# Mutating a minibinder against a redoxin domain-containing protein

The binder covered a largely helical surface of a redoxin domain-containing protein from Bacteria candidate phyla, where nonpolar side chains lie among threonines, serines and arginines. All structures and effects described here came from computation rather than experiment.

Target sequence: MSQLTVGQKVPSFRLPAAQGGELGPGDYEGRRNLILFFAKGMACGFCRQKMSQLARGAARFQALDTDVVMVAPTTLERGRFYARNFALPFPYLCDPDYRVFQGYGMAVREHSLLWKTRLFTNAMRMPHPEVTELGAAKPGLGEMSRLLNDDDLGFFIADKRGTLRYASTAPNFEFEGAKPVGLAPIPSTEDIVAVLERCQGTTEQRQPA

Starting binder, 66 residues: MIKFFTFKEFKKNRKKLKKHFKEITGVDDFTDEELFMILQFFQENFDSMSPKDKEIVEELMDRAKK

The binder's first helix and the following loop met target Leu114, Thr117, Arg118, Thr121 and Arg125. Its second helix ran across Phe120 and Met124 toward Ser145 and Leu148, and its third rested on Leu113. Each variant was built from, and compared with, the best design so far, termed the current lead.

## T25Q and V27E

Per the model, binding after T25Q and V27E moved neither up nor down, and the starting design was retained. Binder Thr25 had packed against target Leu114, and Val27 against Arg118. Glutamate could in principle pair with that arginine, but the variant's pose was too uncertain to tell.

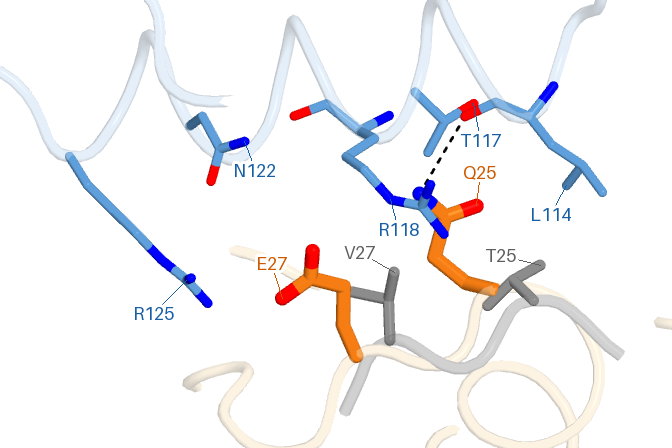
T25Q and V27E near target Leu114 and Arg118, with old side chains gray, new ones orange and target residues blue. In every panel, a dashed line is a polar contact in that particular model; the discussion ignores those that don't recur across predictions.

## M49A and D53N

With M49A and D53N, the complex was predicted to form less readily, and both mutations were dropped. Binder Met49 had grazed target Leu113, while Asp53 packed against it and hydrogen-bonded to its backbone. No reliable pose emerged, but asparagine lacks the charge that may have strengthened this bond.

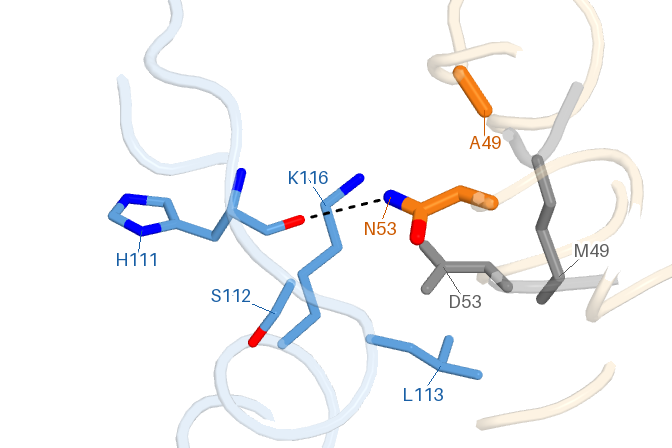
D53N and M49A beside target Ser112, Leu113 and Lys116.

## I38L and E44M

Predicted affinity with I38L and E44M did not depart appreciably from the current lead, which stayed in place. Binder Ile38 had packed against target Thr117 and Phe120, and Glu44 had no consistent partner. Leucine preserves size and hydrophobicity, which may explain the tolerance, although the new contacts were unresolved.

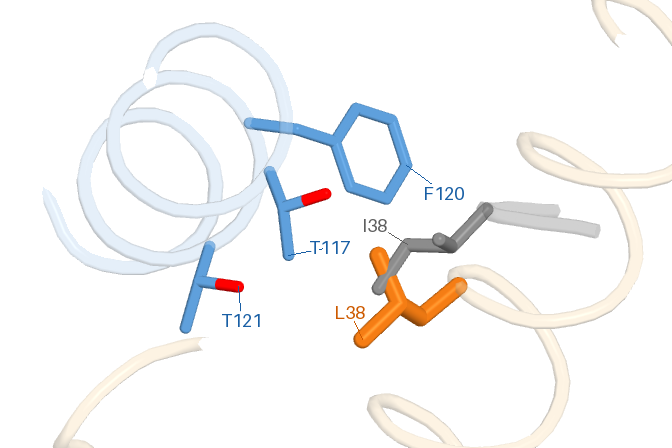
I38L beside target Thr117, Phe120 and Thr121.

## E34L and D53Y

The E34L and D53Y variant showed reduced predicted binding and was discarded. Binder Glu34 had lain against target Met124 and formed a salt bridge with Arg125. Leucine cannot form that bridge, and tyrosine is far bulkier than the aspartate at target Leu113. Either could have mattered, and the pose was uncertain.

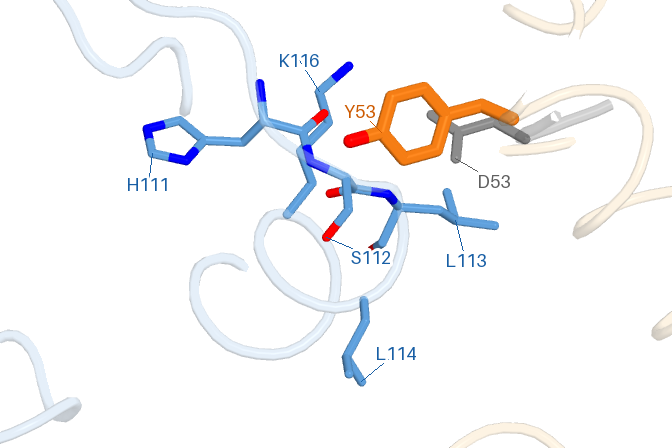
D53Y, laid onto the earlier design's pose, near target Ser112, Leu113 and Leu114.

## F30K, I38Y and D53V

Modelled binding moved downward after F30K, I38Y and D53V, and none was kept. The variant could not be placed reliably, so explanations were tentative. Lysine replaced the binder ring resting on target Thr121, bringing positive charge near Arg125. Tyrosine may have crowded target Thr117 and Phe120, and valine's side chain cannot hydrogen-bond to Leu113.

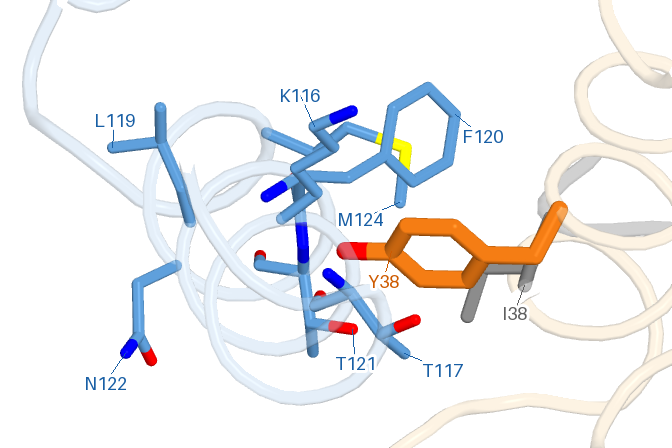
I38Y, laid onto the earlier design's pose, among target Thr117, Phe120 and Thr121.

## F30L and N45S

Given F30L and N45S, the complex was expected to form more readily, and this variant became the current lead. Binder Leu30 packed against target Thr121 as phenylalanine had, whereas Ser45 only brushed Ser145, to which asparagine had hydrogen-bonded. These contacts did not explain the gain, but suggested that neither the ring nor that bond was essential.

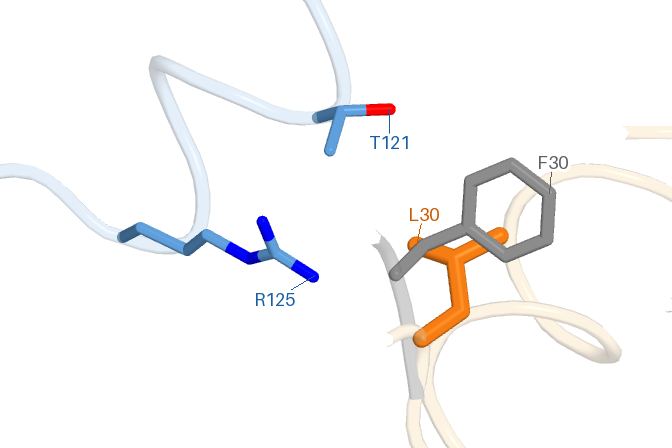
F30L beside target Thr121 and Arg125.

## L30E, E34D and D53S

Computed affinity with L30E, E34D and D53S declined steeply, and the current lead was kept. No dependable pose was obtained. The binder's leucine on target Thr121 became charged, while shorter side chains at 34 and 53 may have fallen short of target Arg125 and the Leu113 backbone.

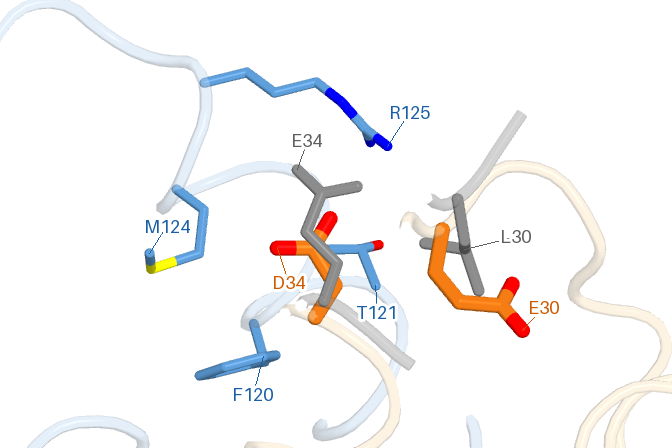
E34D and L30E near target Thr121, Met124 and Arg125.

## F42M and D53H

The F42M and D53H variant showed greatly reduced predicted binding and was set aside. Binder Phe42 and Asp53 had both contacted target Leu113, so losing the ring and the carboxylate together may have loosened that end of the interface. The pose was too doubtful to confirm this.

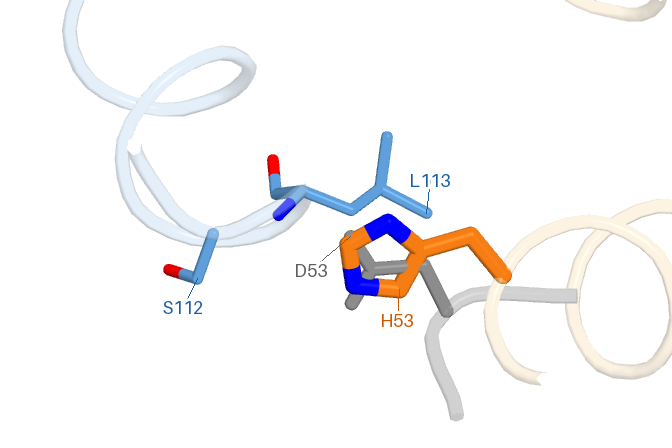
D53H beside target Ser112 and Leu113.

## V27Q and F42W

Per the model, binding after V27Q and F42W moved sharply upward, and both were carried forward. Binder Val27 had packed against target Thr121 in the current lead; Gln27 hydrogen-bonded to it and lay along Arg118. Binder Trp42 kept the contact with target Leu113 and added a hydrogen bond to Thr117, which phenylalanine cannot supply. Binder Asp29 also gained a salt bridge with target Arg125. Satisfying both threonine hydroxyls plausibly helped, although neither mutation was tested alone.

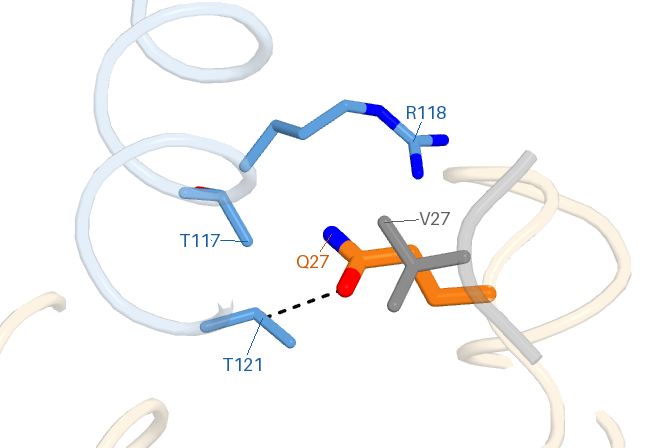
V27Q beside target Thr117, Arg118 and Thr121.

## E34V and M37P

With E34V and M37P, the complex was predicted to form less readily, and neither was adopted. Binder Val34 still met target Met124, and Pro37 still met Phe120 and Met124. However, the salt bridges from binder positions 34 and 29 to target Arg125 vanished, as did Ile38's contact with Met124. Proline may also have strained the second helix.

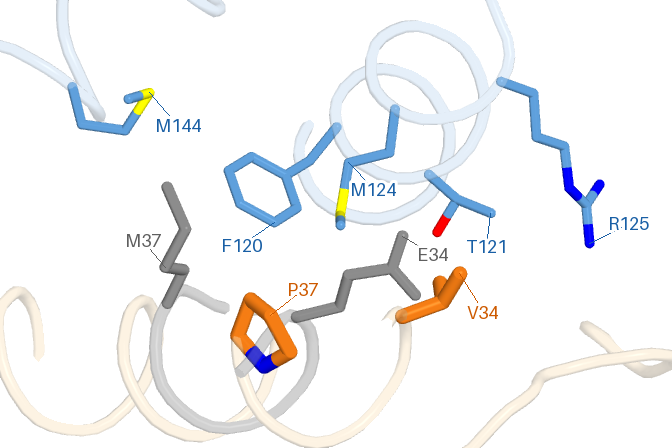
M37P and E34V near target Phe120, Met124 and Arg125.

## E44Q and V57L

Predicted affinity with E44Q and V57L fell below that of the current lead, which was retained. There, binder Glu44 had hydrogen-bonded to the backbone of target Gly142, whereas Gln44 packed against Leu141 instead. Binder Leu57, like valine, scarcely reached target Leu113. Elsewhere, binder Ile56 lost Leu113, and Gln27 shifted its packing from target Arg118 to Thr121. These small losses may have added up.

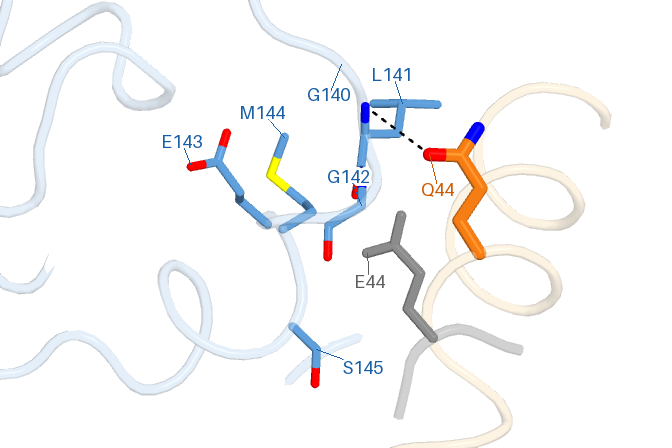
E44Q beside target Leu141, Gly142 and Ser145.

## H20E, L30D and M49F

The H20E, L30D and M49F variant showed improved predicted binding and became the current lead. Binder Asp30 hydrogen-bonded to target Thr121, where leucine had only packed, and Phe49 extended methionine's contact with Leu113 to include Ser145. Target Arg118 gained a salt bridge from binder Asp29 and a bond to its backbone from Gln27, although binder Ile38 lost contact with Met124. Position 20 had no steady partner before or after. The richer polar network and broader ring were both plausible contributors.

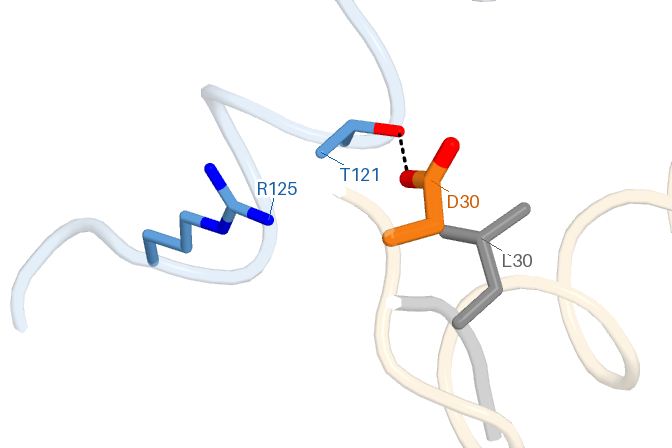
L30D beside target Thr121 and Arg125.

## D29A and D30E

Modelled binding moved downward after D29A and D30E, so both aspartates stayed. Binder Asp29 had bridged target Arg118 and Arg125, whereas alanine merely grazed Arg125. The longer Glu30 paired with Arg125 but gave up target Thr121, and binder Gln27 lost its bond to that threonine too. New backbone bonds from binder Gln27 to target Leu114 and from Asp28 to Arg125 apparently did not compensate.

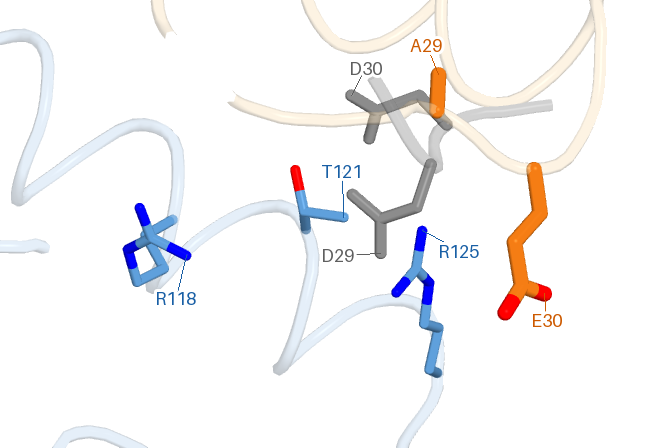
D30E and D29A near target Arg118, Thr121 and Arg125.

## D29N and E34Y

Given D29N and E34Y, the complex was expected to form far less readily, and the variant was discarded. Binder Asn29 held no steady contact, and Tyr34 packed against target Met124 and Arg125 without a salt bridge. Binder Asp30 turned to Arg125, and both it and Gln27 lost their bonds to target Thr121. Removing two negative charges probably unsettled the whole polar network.

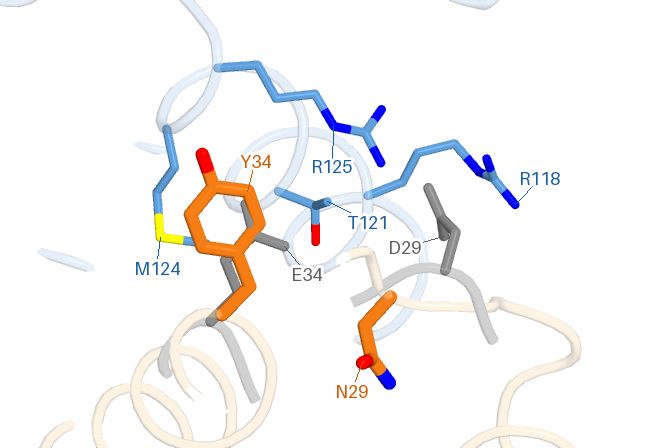
E34Y and D29N among target Arg118, Met124 and Arg125.

## D29E and W42Y

Computed affinity with D29E and W42Y stayed about level, and the current lead stood. Binder Tyr42 preserved the packing on target Leu113 and the hydrogen bond to Thr117, suggesting that either polar aromatic could serve. Binder Glu29 kept its backbone bond to target Arg125 but lost both salt bridges, so those pairings appeared dispensable here, with the charge retained.

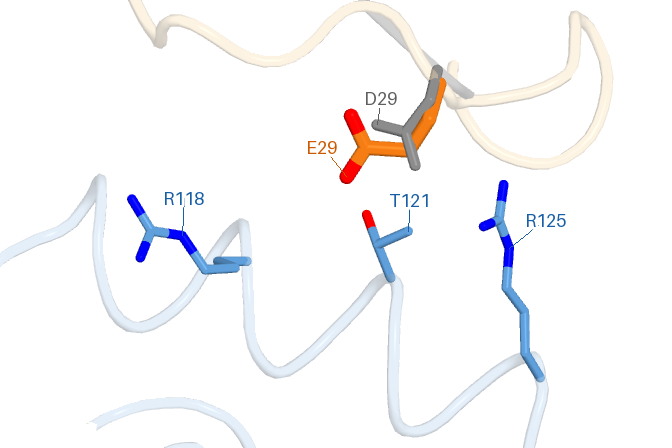
D29E near target Arg118, Thr121 and Arg125.

## W42I and E44V

The W42I and E44V variant showed greatly reduced predicted binding and was not kept. Binder Ile42 still touched target Leu113 but lost both packing and hydrogen bonding with Thr117, despite which Gln27 gained bonds to that threonine. Binder Phe41 exchanged target Leu113 for Lys116, and Val44 packed against Leu141, which glutamate had only brushed. Loss of the polar ring was the likelier cause, though it was not isolated.

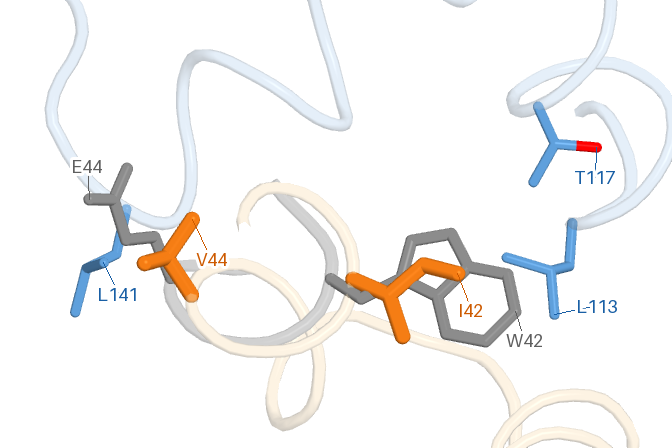
W42I and E44V with target Leu113, Thr117 and Leu141.

## E34D and F49N

Per the model, binding after E34D and F49N moved downward, leaving the current lead unchanged. Binder Asp34 packed against target Phe120 and Met124 but made no salt bridge with Arg125, probably because it was too short. Binder Asn49 hardly touched target Leu113 and lost Ser145. Binder Phe41 also lost both of those partners, hinting that Phe49 had supported it.

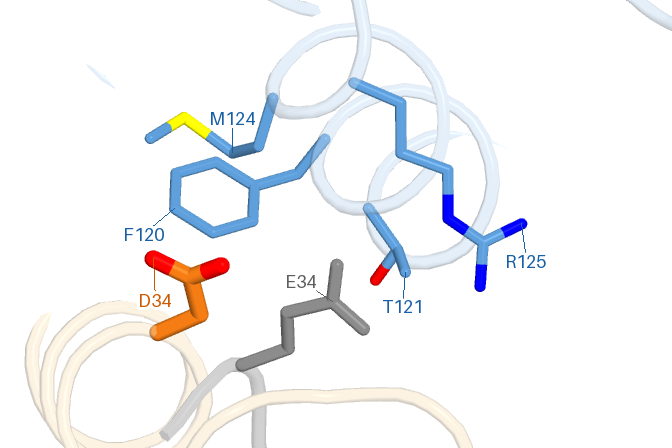
E34D near target Phe120, Met124 and Arg125.

## What the predictions favored

The best design carried H20E, V27Q, F30D, F42W, N45S and M49F. Its predicted binding far exceeded that of the starting design, and its interface was modelled with confidence.

Final binder: MIKFFTFKEFKKNRKKLKKEFKEITGQDDDTDEELFMILQFWQESFDSFSPKDKEIVEELMDRAKK

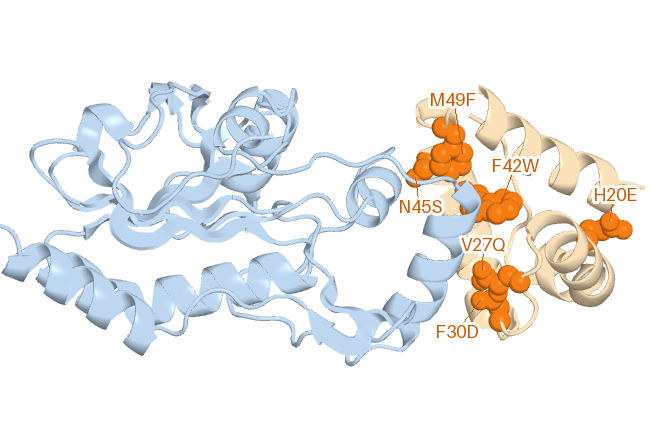
The final complex, with the target pale blue, the binder pale orange and side chains that differ from the start as orange spheres.

Because mutations always came in combination, preferences at single positions remained inferences. The predictions favored broad nonpolar cover of target Leu113, supplied by binder Phe41, Trp42, Phe49 and Ile56, with Met37 and Ile38 on target Phe120 and Phe41 reaching Met144 and Leu148. Position 42 did best with an aromatic able to hydrogen-bond to target Thr117, either tryptophan or tyrosine.

At the polar end, they favored binder Gln27 and Asp30 bonding to target Thr121, an acidic residue at 29 near Arg118 and Arg125, and glutamate at 34, long enough to pair with Arg125. Every variant that replaced binder Glu34 or Asp53, the partner of the target's Leu113 backbone, fared worse. The predictions thus argued against changing those two residues, neutralizing position 29, giving up the rings at 42 and 49, or placing proline in the second helix.